# Side-chain replacements in a nanobody against an actinomycete DNA hydrolase

The target is a DNA hydrolase from Actinomycetes.

Target sequence: MSETFETIRYTADVVLIDTNGRVLLIERGWDPYEGCWALPGGHVDPGETSRAAAARELEEETGVPVAADELRQLGVWDAPGRDPRGRYVTVAYLAVVPAGTPTTAGDDARRAEWWPLDALPTLAFDHADILAAI

Starting nanobody, numbered sequentially along the chain: QVQLVESGGGLVQPGGSLRLSCVASGFTSDAVLMNWFRQAPGKEREFVAGVLLKFSIIYYADSVKGRFTVSRDDAKNTVYLQMNSLKPEDTGVYYCKRVLLFSGDDLWGQGTQVTVSS

Structure prediction before any mutation:
């Protein structure tokens, strides 16, 4: 019997690396994982591809414009428990930008900061697993 | 125990070419990036070119784009920097740097001198 379908929340995240070996992360201001750091990203809007959502959320949260066609799909993370709020699936994307690329905090971010890949802060969700894929 | 060794530097006339090599030895690593930097006397080290190793995504500083090419030979743990159409402003010590995920240790080579003089 399959009278119901599981609701899946569809998101996209970006691993943005600079040419000095740093990754751009956002400090979370809300639970879950308040005070931890996360990849820029968010929900895929109705009618939007995950690639378009990744580019949009990156710019909204960090001010960094990367064209959607310059994002390389890294993979999909869909473990049932990866997000304590419910069943979340994310498509992660990868891009490289020059060191010194300006950033600004977006509407819903506490801080956007560049972190060395070899000295990462405490990461939210399964974002450490996403970074391990690069 | 891990070492990066640059080679291939030298003295060259403007318009000439050199190929630099960066050879990693000592262990198989989960390196994420290999970047080339250069440093002219009295100036800060500056980014030249690099590669995100797993996906072979190659990137260049604007000042060298179109003149320099990164390539690699994974069997030899080597990344190359082919430098064409060299200019006096390309003079400096060239370093390679490999970034390892989660390790806390950045790896730099000792550098190789490139001199472009008329």
């Amino acid at each position: 019997m399959s009278e119901t379908f599981e609701t899946i929340r569809y998101t996209a995240d970006v691993v943005l690396i600079d040419t000095n070996g740093r990754v751009l992360l956002i400090e979370r201001g809300w639970d879950p994982y308040e005070g931890c750091w996360a990849l820029p990203g968010g929900h895929v809007d109705p009618g939007e591809t995950s690639r378009a959502a990744a580019a949009r959320e990156l710019e909204e949260e960090t001010g960094v414009p990367v064209a959607a066609d310059e994002l390389r799909q890294l993979g999909v993370w869909d473990a049932p428990g990866r997000d304590p709020r419910g069943r979340y699936v994310t498509v992660a994307y990868l891009a490289v930008v020059p060191a010194g690329t300006p950033t600004t905090a977006g509407d819903d971010a506490r801080r956007a900061e560049w972190w060395p890949l070899d000295a990462l802060p405490t990461l939210a969700f399964d974002h450490a697993d996403i970074l391990a894929a690069i | 125990q891990v070492q990066l060794v640059e080679s291939g530097g030298g003295l060259v006339q403007p318009g000439g070419s050199l190929r630099l090599s960066c050879v990693a030895s000592g262990f198989t690593s989960d390196a994420v990036l290999m970047n080339w930097f250069r440093q002219a006397p009295g100036k800060e080290r500056e980014f030249v070119a690099g590669v995100l190793l797993k996906f072979s995504i190659i990137y260049y500083a604007d000042s060298v784009k179109g003149r320099f090419t990164v390539s690699r030979d994974d069997a030899k743990n080597t990344v190359y920097l082919q430098m064409n159409s060299l200019k006096p402003e390309d003079t400096g010590v060239y370093y390679c740097k490999r970034v390892l995920l989660f390790s806390g240790d950045d790896l730099w080579g000792q550098g190789t001198q490139v001199t472009v003089s008329s």

All structures and binding outcomes described here come from computation, not from measurement.

## Design 1: Leu52→Gly

With Leu52→Gly in CDR2, predicted affinity decreases. The leucine lies against Leu94 on a target strand, whereas glycine makes no lasting contact. The pose shifts, and the binder loses backbone hydrogen bonds to target Ala133 and Leu117 while gaining one to Arg72. A hydrophobic side chain here probably helps seat the loop. The starting nanobody remains the current lead.

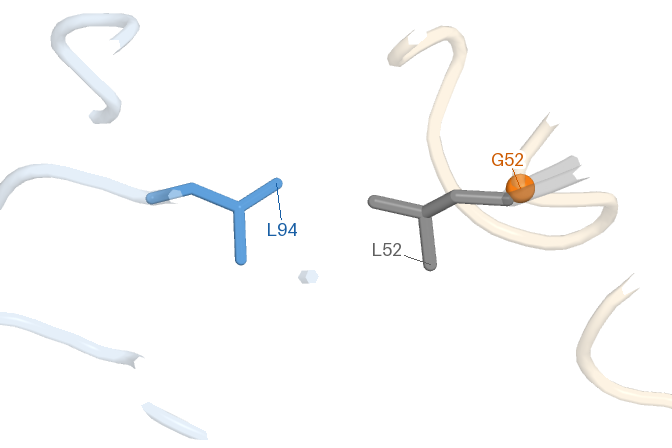
Leu52→Gly beside target Leu94, with the old side chain in gray, the new in orange and target residues in blue. Only one of the repeated predictions is pictured each time, with dashes for its possible hydrogen bonds; the text goes by what most predictions agree on, which may be fewer bonds.

## Design 2: Leu52→Phe and Phe55→Ile

The CDR2 pair Leu52→Phe and Phe55→Ile is computed to be favorable. Phe52 keeps target Leu94 and also reaches Ile17, Val96 and Ile134. Ile55 retains Ile134 but gives up the old ring's contacts with target Arg72, Leu74 and Leu94. Broader hydrophobic coverage at 52 may outweigh the retreat at 55, although the effects cannot be separated. This design becomes the current lead.

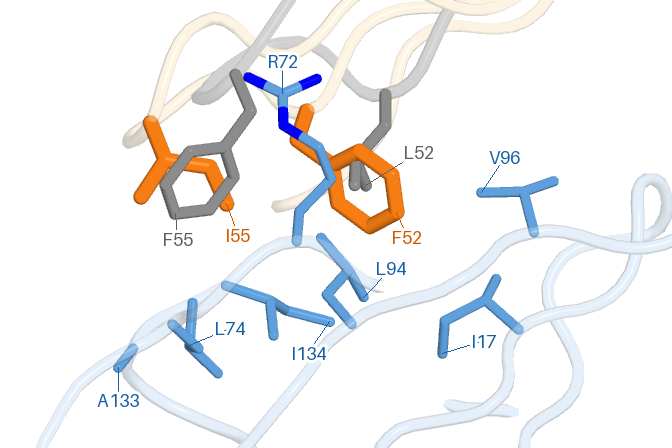
Leu52→Phe and Phe55→Ile among target Ile17, Arg72, Leu74, Leu94, Val96 and Ile134.

## Design 3: Phe52→Tyr and Ser103→Lys

Combining Phe52→Tyr with Ser103→Lys in CDR3 gives a design predicted to bind much more weakly. Tyr52 hydrogen-bonds to the backbone of target Asp18 but leaves Leu94 and Ile134. Lys103 preserves the serine's main-chain bond to target Asp118. Accommodating a hydroxyl may draw the ring off its nonpolar patch, though the lysine could share the blame. Neither replacement is kept.

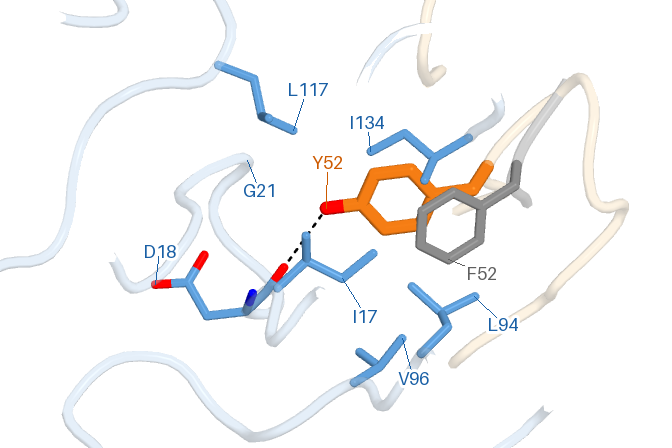
Phe52→Tyr near target Ile17, Asp18, Leu94, Val96 and Ile134.

## Design 4: Ile55→Tyr and Ile57→Asp

The predicted effect of Ile55→Tyr with Ile57→Asp, both in CDR2, is negative. Tyr55 trades target Ile134 for Arg72, Leu74 and Leu94. Asp57 forms a salt bridge with Arg72, which the isoleucine had rested against, and the binder's Phe52 loses target Ile17. The new charge pair may not repay the cost of stripping water from a carboxylate, but neither replacement is isolated. The current lead stands.

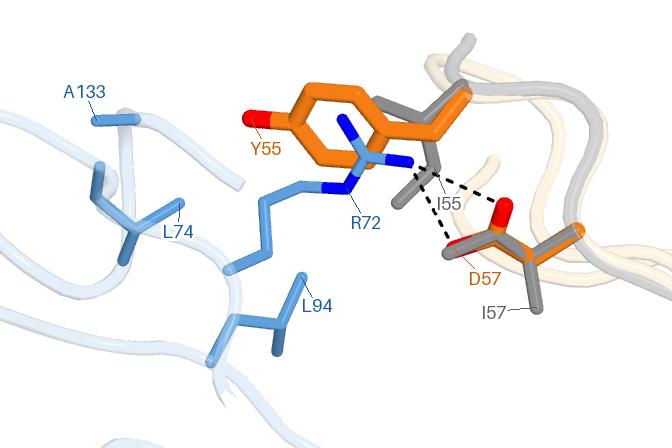
Ile55→Tyr and Ile57→Asp with target Arg72, Leu74, Leu94 and Ala133, the old binder superimposed on the new pose.

## Design 5: Tyr59→Lys and Phe102→Tyr

Predicted affinity decreases sharply with Tyr59→Lys in CDR2 and Phe102→Tyr in CDR3. Lys59 still meets target Val96. Tyr102 still meets target Leu120, but the main-chain hydrogen bond to Leu117 is gone. Both replacements bring more polar groups to hydrophobic partners, which may account for the large loss. Both are discarded.

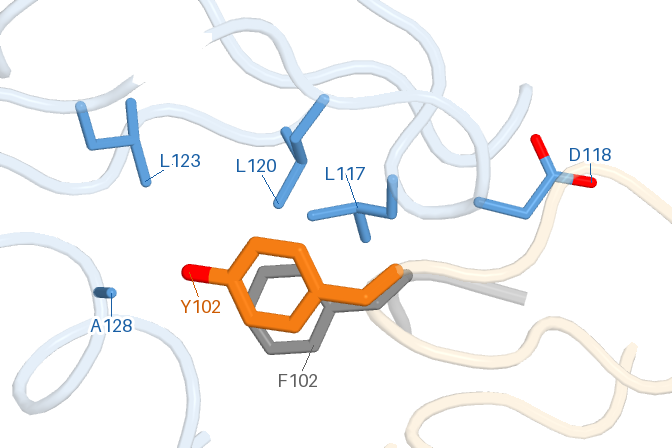
Phe102→Tyr near target Leu117, Asp118, Leu120, Leu123 and Ala128.

## Design 6: Val32→Ile and Asn35→Arg

Val32→Ile and Asn35→Arg, in CDR1, are together computed to be unfavorable. Ile32 adds target Leu117 to the valine's contact with Ile134, while the binder's Lys54 stops packing against Ile134. At 35, the hydrogen bond moves from the backbone of target Thr19 to that of Asn20. Long, charged arginine may suit this loop less well than asparagine, but the cause is unresolved. The current lead is unchanged.

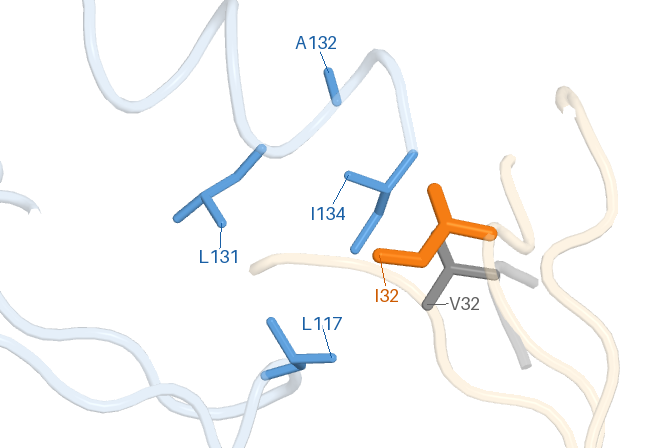
Val32→Ile near target Leu117, Leu131, Ala132 and Ile134.

## Design 7: Leu101→Val

Leu101→Val in CDR3 makes the nanobody bind more weakly in the prediction. Leucine sits against target Leu117 and Ala132, whereas valine only grazes Leu117 and Leu120. The neighboring binder residue, Phe102, also loses its main-chain bond to Leu117. Valine seems too short to anchor this part of the loop, and leucine stays.

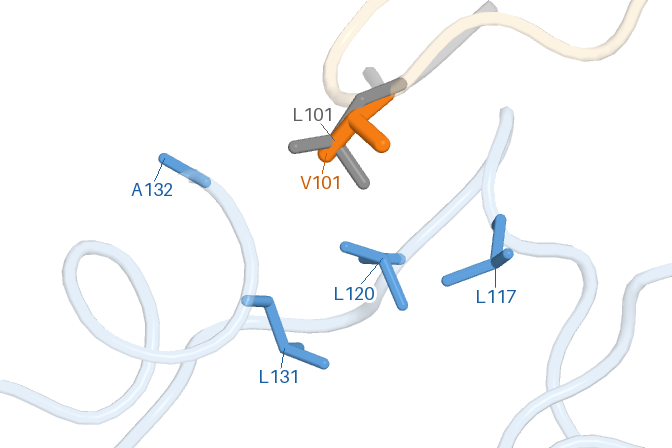
Leu101→Val beside target Leu117, Leu120, Leu131 and Ala132.

## Design 8: Leu33→Ile and Asp106→Glu

Leu33→Ile in CDR1 and Asp106→Glu in CDR3 leave predicted affinity essentially unchanged. Both side chains at 33 merely brush the target around Ile17 and Gly21. Asp106 lies near the like charge of target Asp118, while Glu106 lightly touches Asn20 instead. The pose shifts and CDR2 exchanges contacts, with gains and losses that may cancel. The pair is not carried forward.

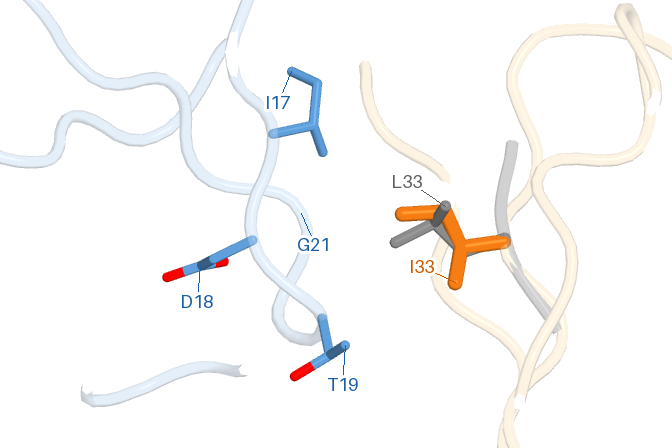
Leu33→Ile near target Ile17, Asp18, Thr19 and Gly21, with the old binder overlaid on the new pose.

## Design 9: Leu100→Gly

For Leu100→Gly in CDR3, the predicted effect is positive. Either residue makes only marginal contact with target Leu117 and Asp118, so direct interactions do not explain the gain. The binder's Phe102 newly reaches target Ala128, and glycine's backbone freedom may let the loop settle more comfortably. Gly100 joins Phe52 and Ile55 in the current lead.

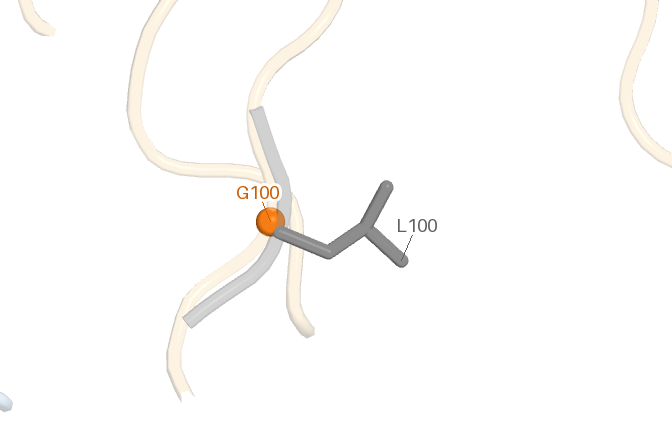
Leu100→Gly, with no target residue near enough to be drawn.

## Design 10: Gly100→Ser and Asp106→Arg

The CDR3 replacements Gly100→Ser and Asp106→Arg lower predicted affinity. Serine, like glycine, scarcely meets the target. Arg106 lies against target Asp118 and turns a like-charge approach into a salt bridge. That apparently attractive interaction may be worth little in water, or losing glycine's flexibility may outweigh it. Neither replacement is retained.

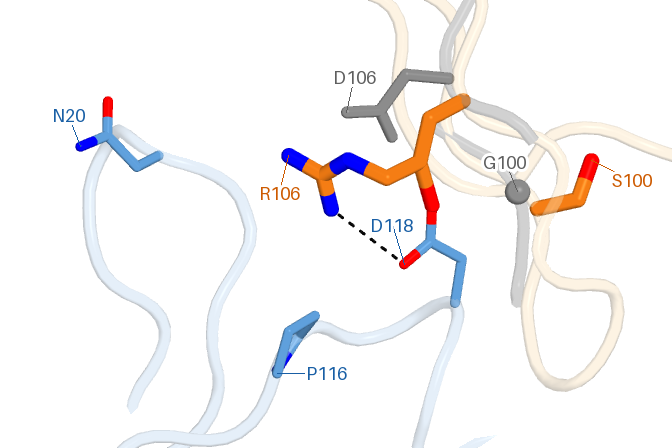
Gly100→Ser and Asp106→Arg with target Asn20, Pro116 and Asp118.

## Design 11: Asp106→Asn

Asp106→Asn alone is computed to be about neutral. The uncharged amide contacts and hydrogen-bonds to target Asp118, but the binder's Gly104 loses its main-chain bond to that residue. Either the changes offset each other or the original repulsion costs little. The current lead keeps Asp106.

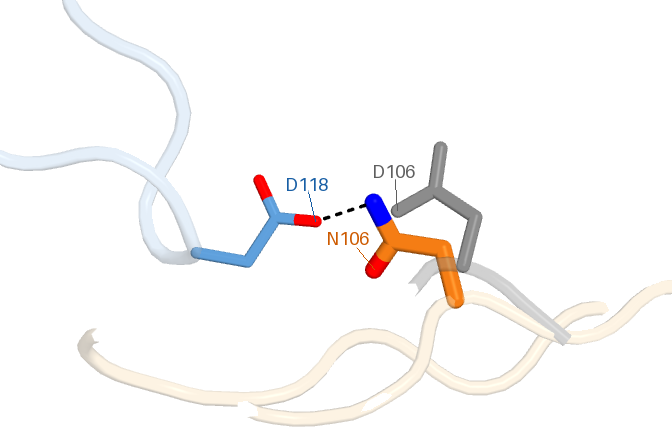
Asp106→Asn next to target Asp118.

## Design 12: Val32→Thr and Ile55→Tyr

With Val32→Thr and Ile55→Tyr, predicted affinity increases. Thr32 gives up the valine's contact with target Ile134 and finds no stable partner. Tyr55 keeps Ile134, extends across target Arg72, Leu74 and Leu94, and hydrogen-bonds to the Ala133 backbone, while its own backbone bonds to Arg72. In the shifted pose, the binder's Phe52 leaves target Ile17 and Ile134, and framework Phe47 gains target Pro98.

The same tyrosine appears in Design 4, where it lacks the Ile134 and Ala133 contacts. Its value may therefore depend on the accompanying residues and the pose, and it cannot take sole credit. This design becomes the current lead.

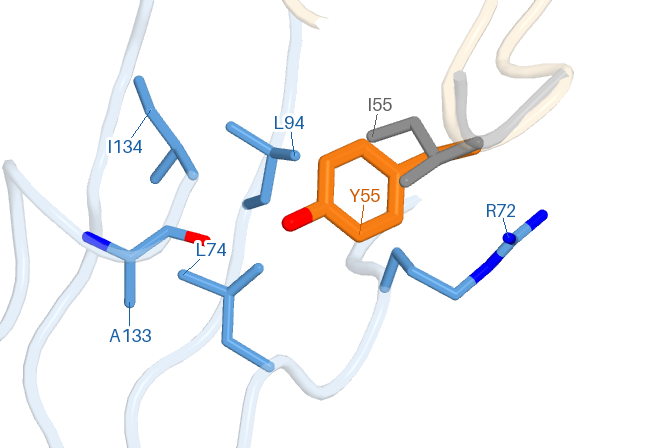
Ile55→Tyr among target Arg72, Leu74, Leu94, Ala133 and Ile134, with the old binder placed on the new pose.

## Design 13: Tyr59→Phe

The Tyr59→Phe design is predicted to bind more weakly. Both rings lie against target Thr19 and Val96, so the contacts offer no explanation. The hydroxyl is the only chemical difference and evidently contributes in some less direct way. Tyrosine is retained.

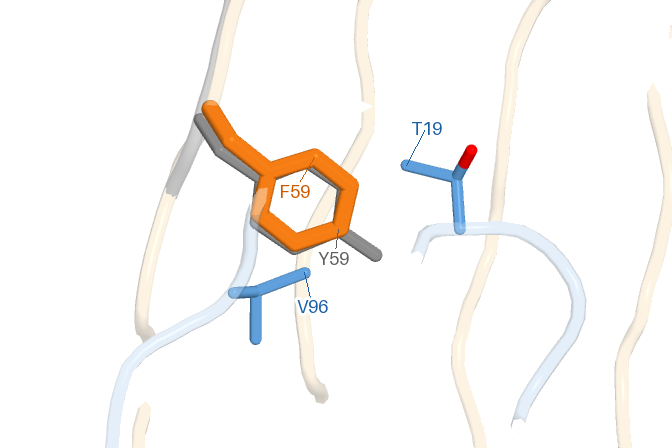
Tyr59→Phe beside target Thr19 and Val96.

## Design 14: Tyr59→Phe and Phe102→Trp

Pairing Tyr59→Phe with Phe102→Trp is computed to be unfavorable. Phe59 keeps the tyrosine's partners. Trp102 adds target Leu131 and Ala132 to the existing Leu117 and Ile134 contacts, and the binder's Lys97 gains a hydrogen bond to target Asn20. Since Phe59 alone lowers predicted affinity, the larger ring is not necessarily harmful, but it does not make up the loss. The current lead holds.

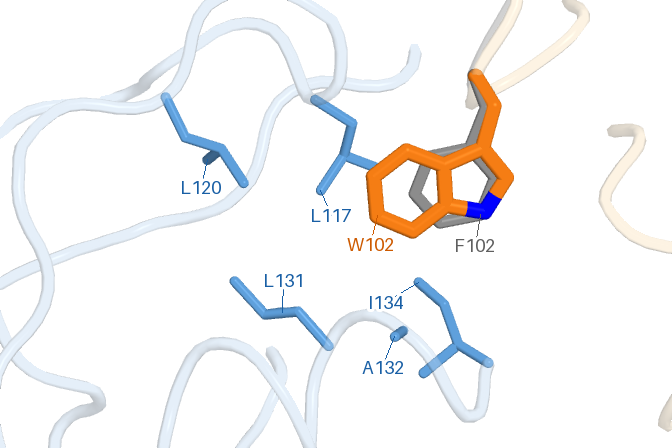
Phe102→Trp near target Leu117, Leu120, Leu131, Ala132 and Ile134.

## Design 15: Tyr59→Leu and Leu101→Trp

Tyr59→Leu with Leu101→Trp has a negative predicted effect. Leu59 keeps target Val96 and gains Val97 and Pro98, but loses Thr19. Trp101 adds target Ile17, Ile134 and a main-chain bond with Asp118 to the leucine's Gly21 and Leu117 contacts. Meanwhile, the binder's Phe102 loses Leu117 and Ile134, and Phe47 loses Pro98. The new side chains may simply displace their neighbors, and neither is adopted.

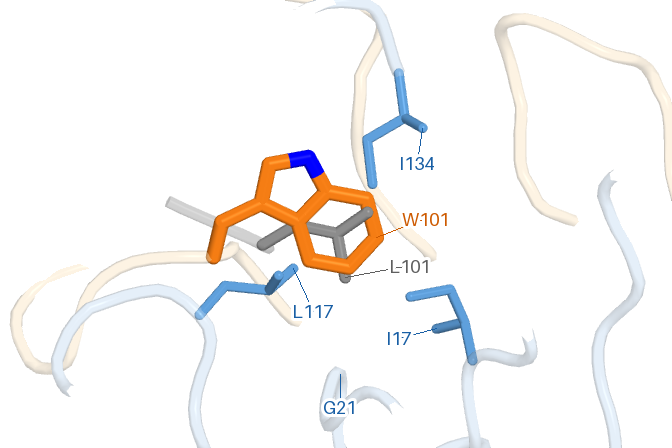
Leu101→Trp among target Ile17, Gly21, Leu117 and Ile134.

## The resulting nanobody

Design 12 is the best overall, differing from the start by Val32→Thr, Leu52→Phe, Phe55→Tyr and Leu100→Gly. It is predicted to bind much more tightly than the starting nanobody, with a confidently modelled interface.

Final sequence: QVQLVESGGGLVQPGGSLRLSCVASGFTSDATLMNWFRQAPGKEREFVAGVFLKYSIIYYADSVKGRFTVSRDDAKNTVYLQMNSLKPEDTGVYYCKRVGLFSGDDLWGQGTQVTVSS

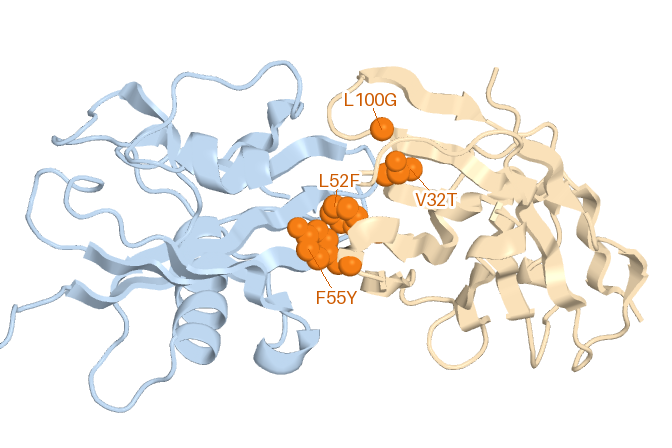
The final complex, with the target in pale blue, the binder in pale orange and side chains that differ from the start as orange spheres.

## What this target wants from a binder

The predictions favor hydrophobic coverage supported by hydrogen bonds to the target backbone. In CDR2, Phe52 covers target Leu94 and Val96, Tyr55 spans from Arg72 and Leu74 to Ile134, and nonpolar Ile57 rests on Arg72 and Leu94. The binder's Lys54 bonds to the backbone of target Ala133 and Ile134. Target Thr19 is held by binder Leu33, Phe47 and Tyr59, with Asn35 bonding to its backbone. Every design that replaces Tyr59 has lower predicted affinity.

In CDR3, the predictions favor leucine at 101 and phenylalanine at 102 against target Leu117, preceded by glycine at 100. They disfavor removing the side chain at 52 or shortening it at 101. Hydroxyls on the rings at 52 and 102 warrant caution, although both are tested only in pairs. Designs that add a salt bridge to target Arg72 or Asp118, or extend contact through tryptophan in CDR3, bring no predicted gain in the combinations tried.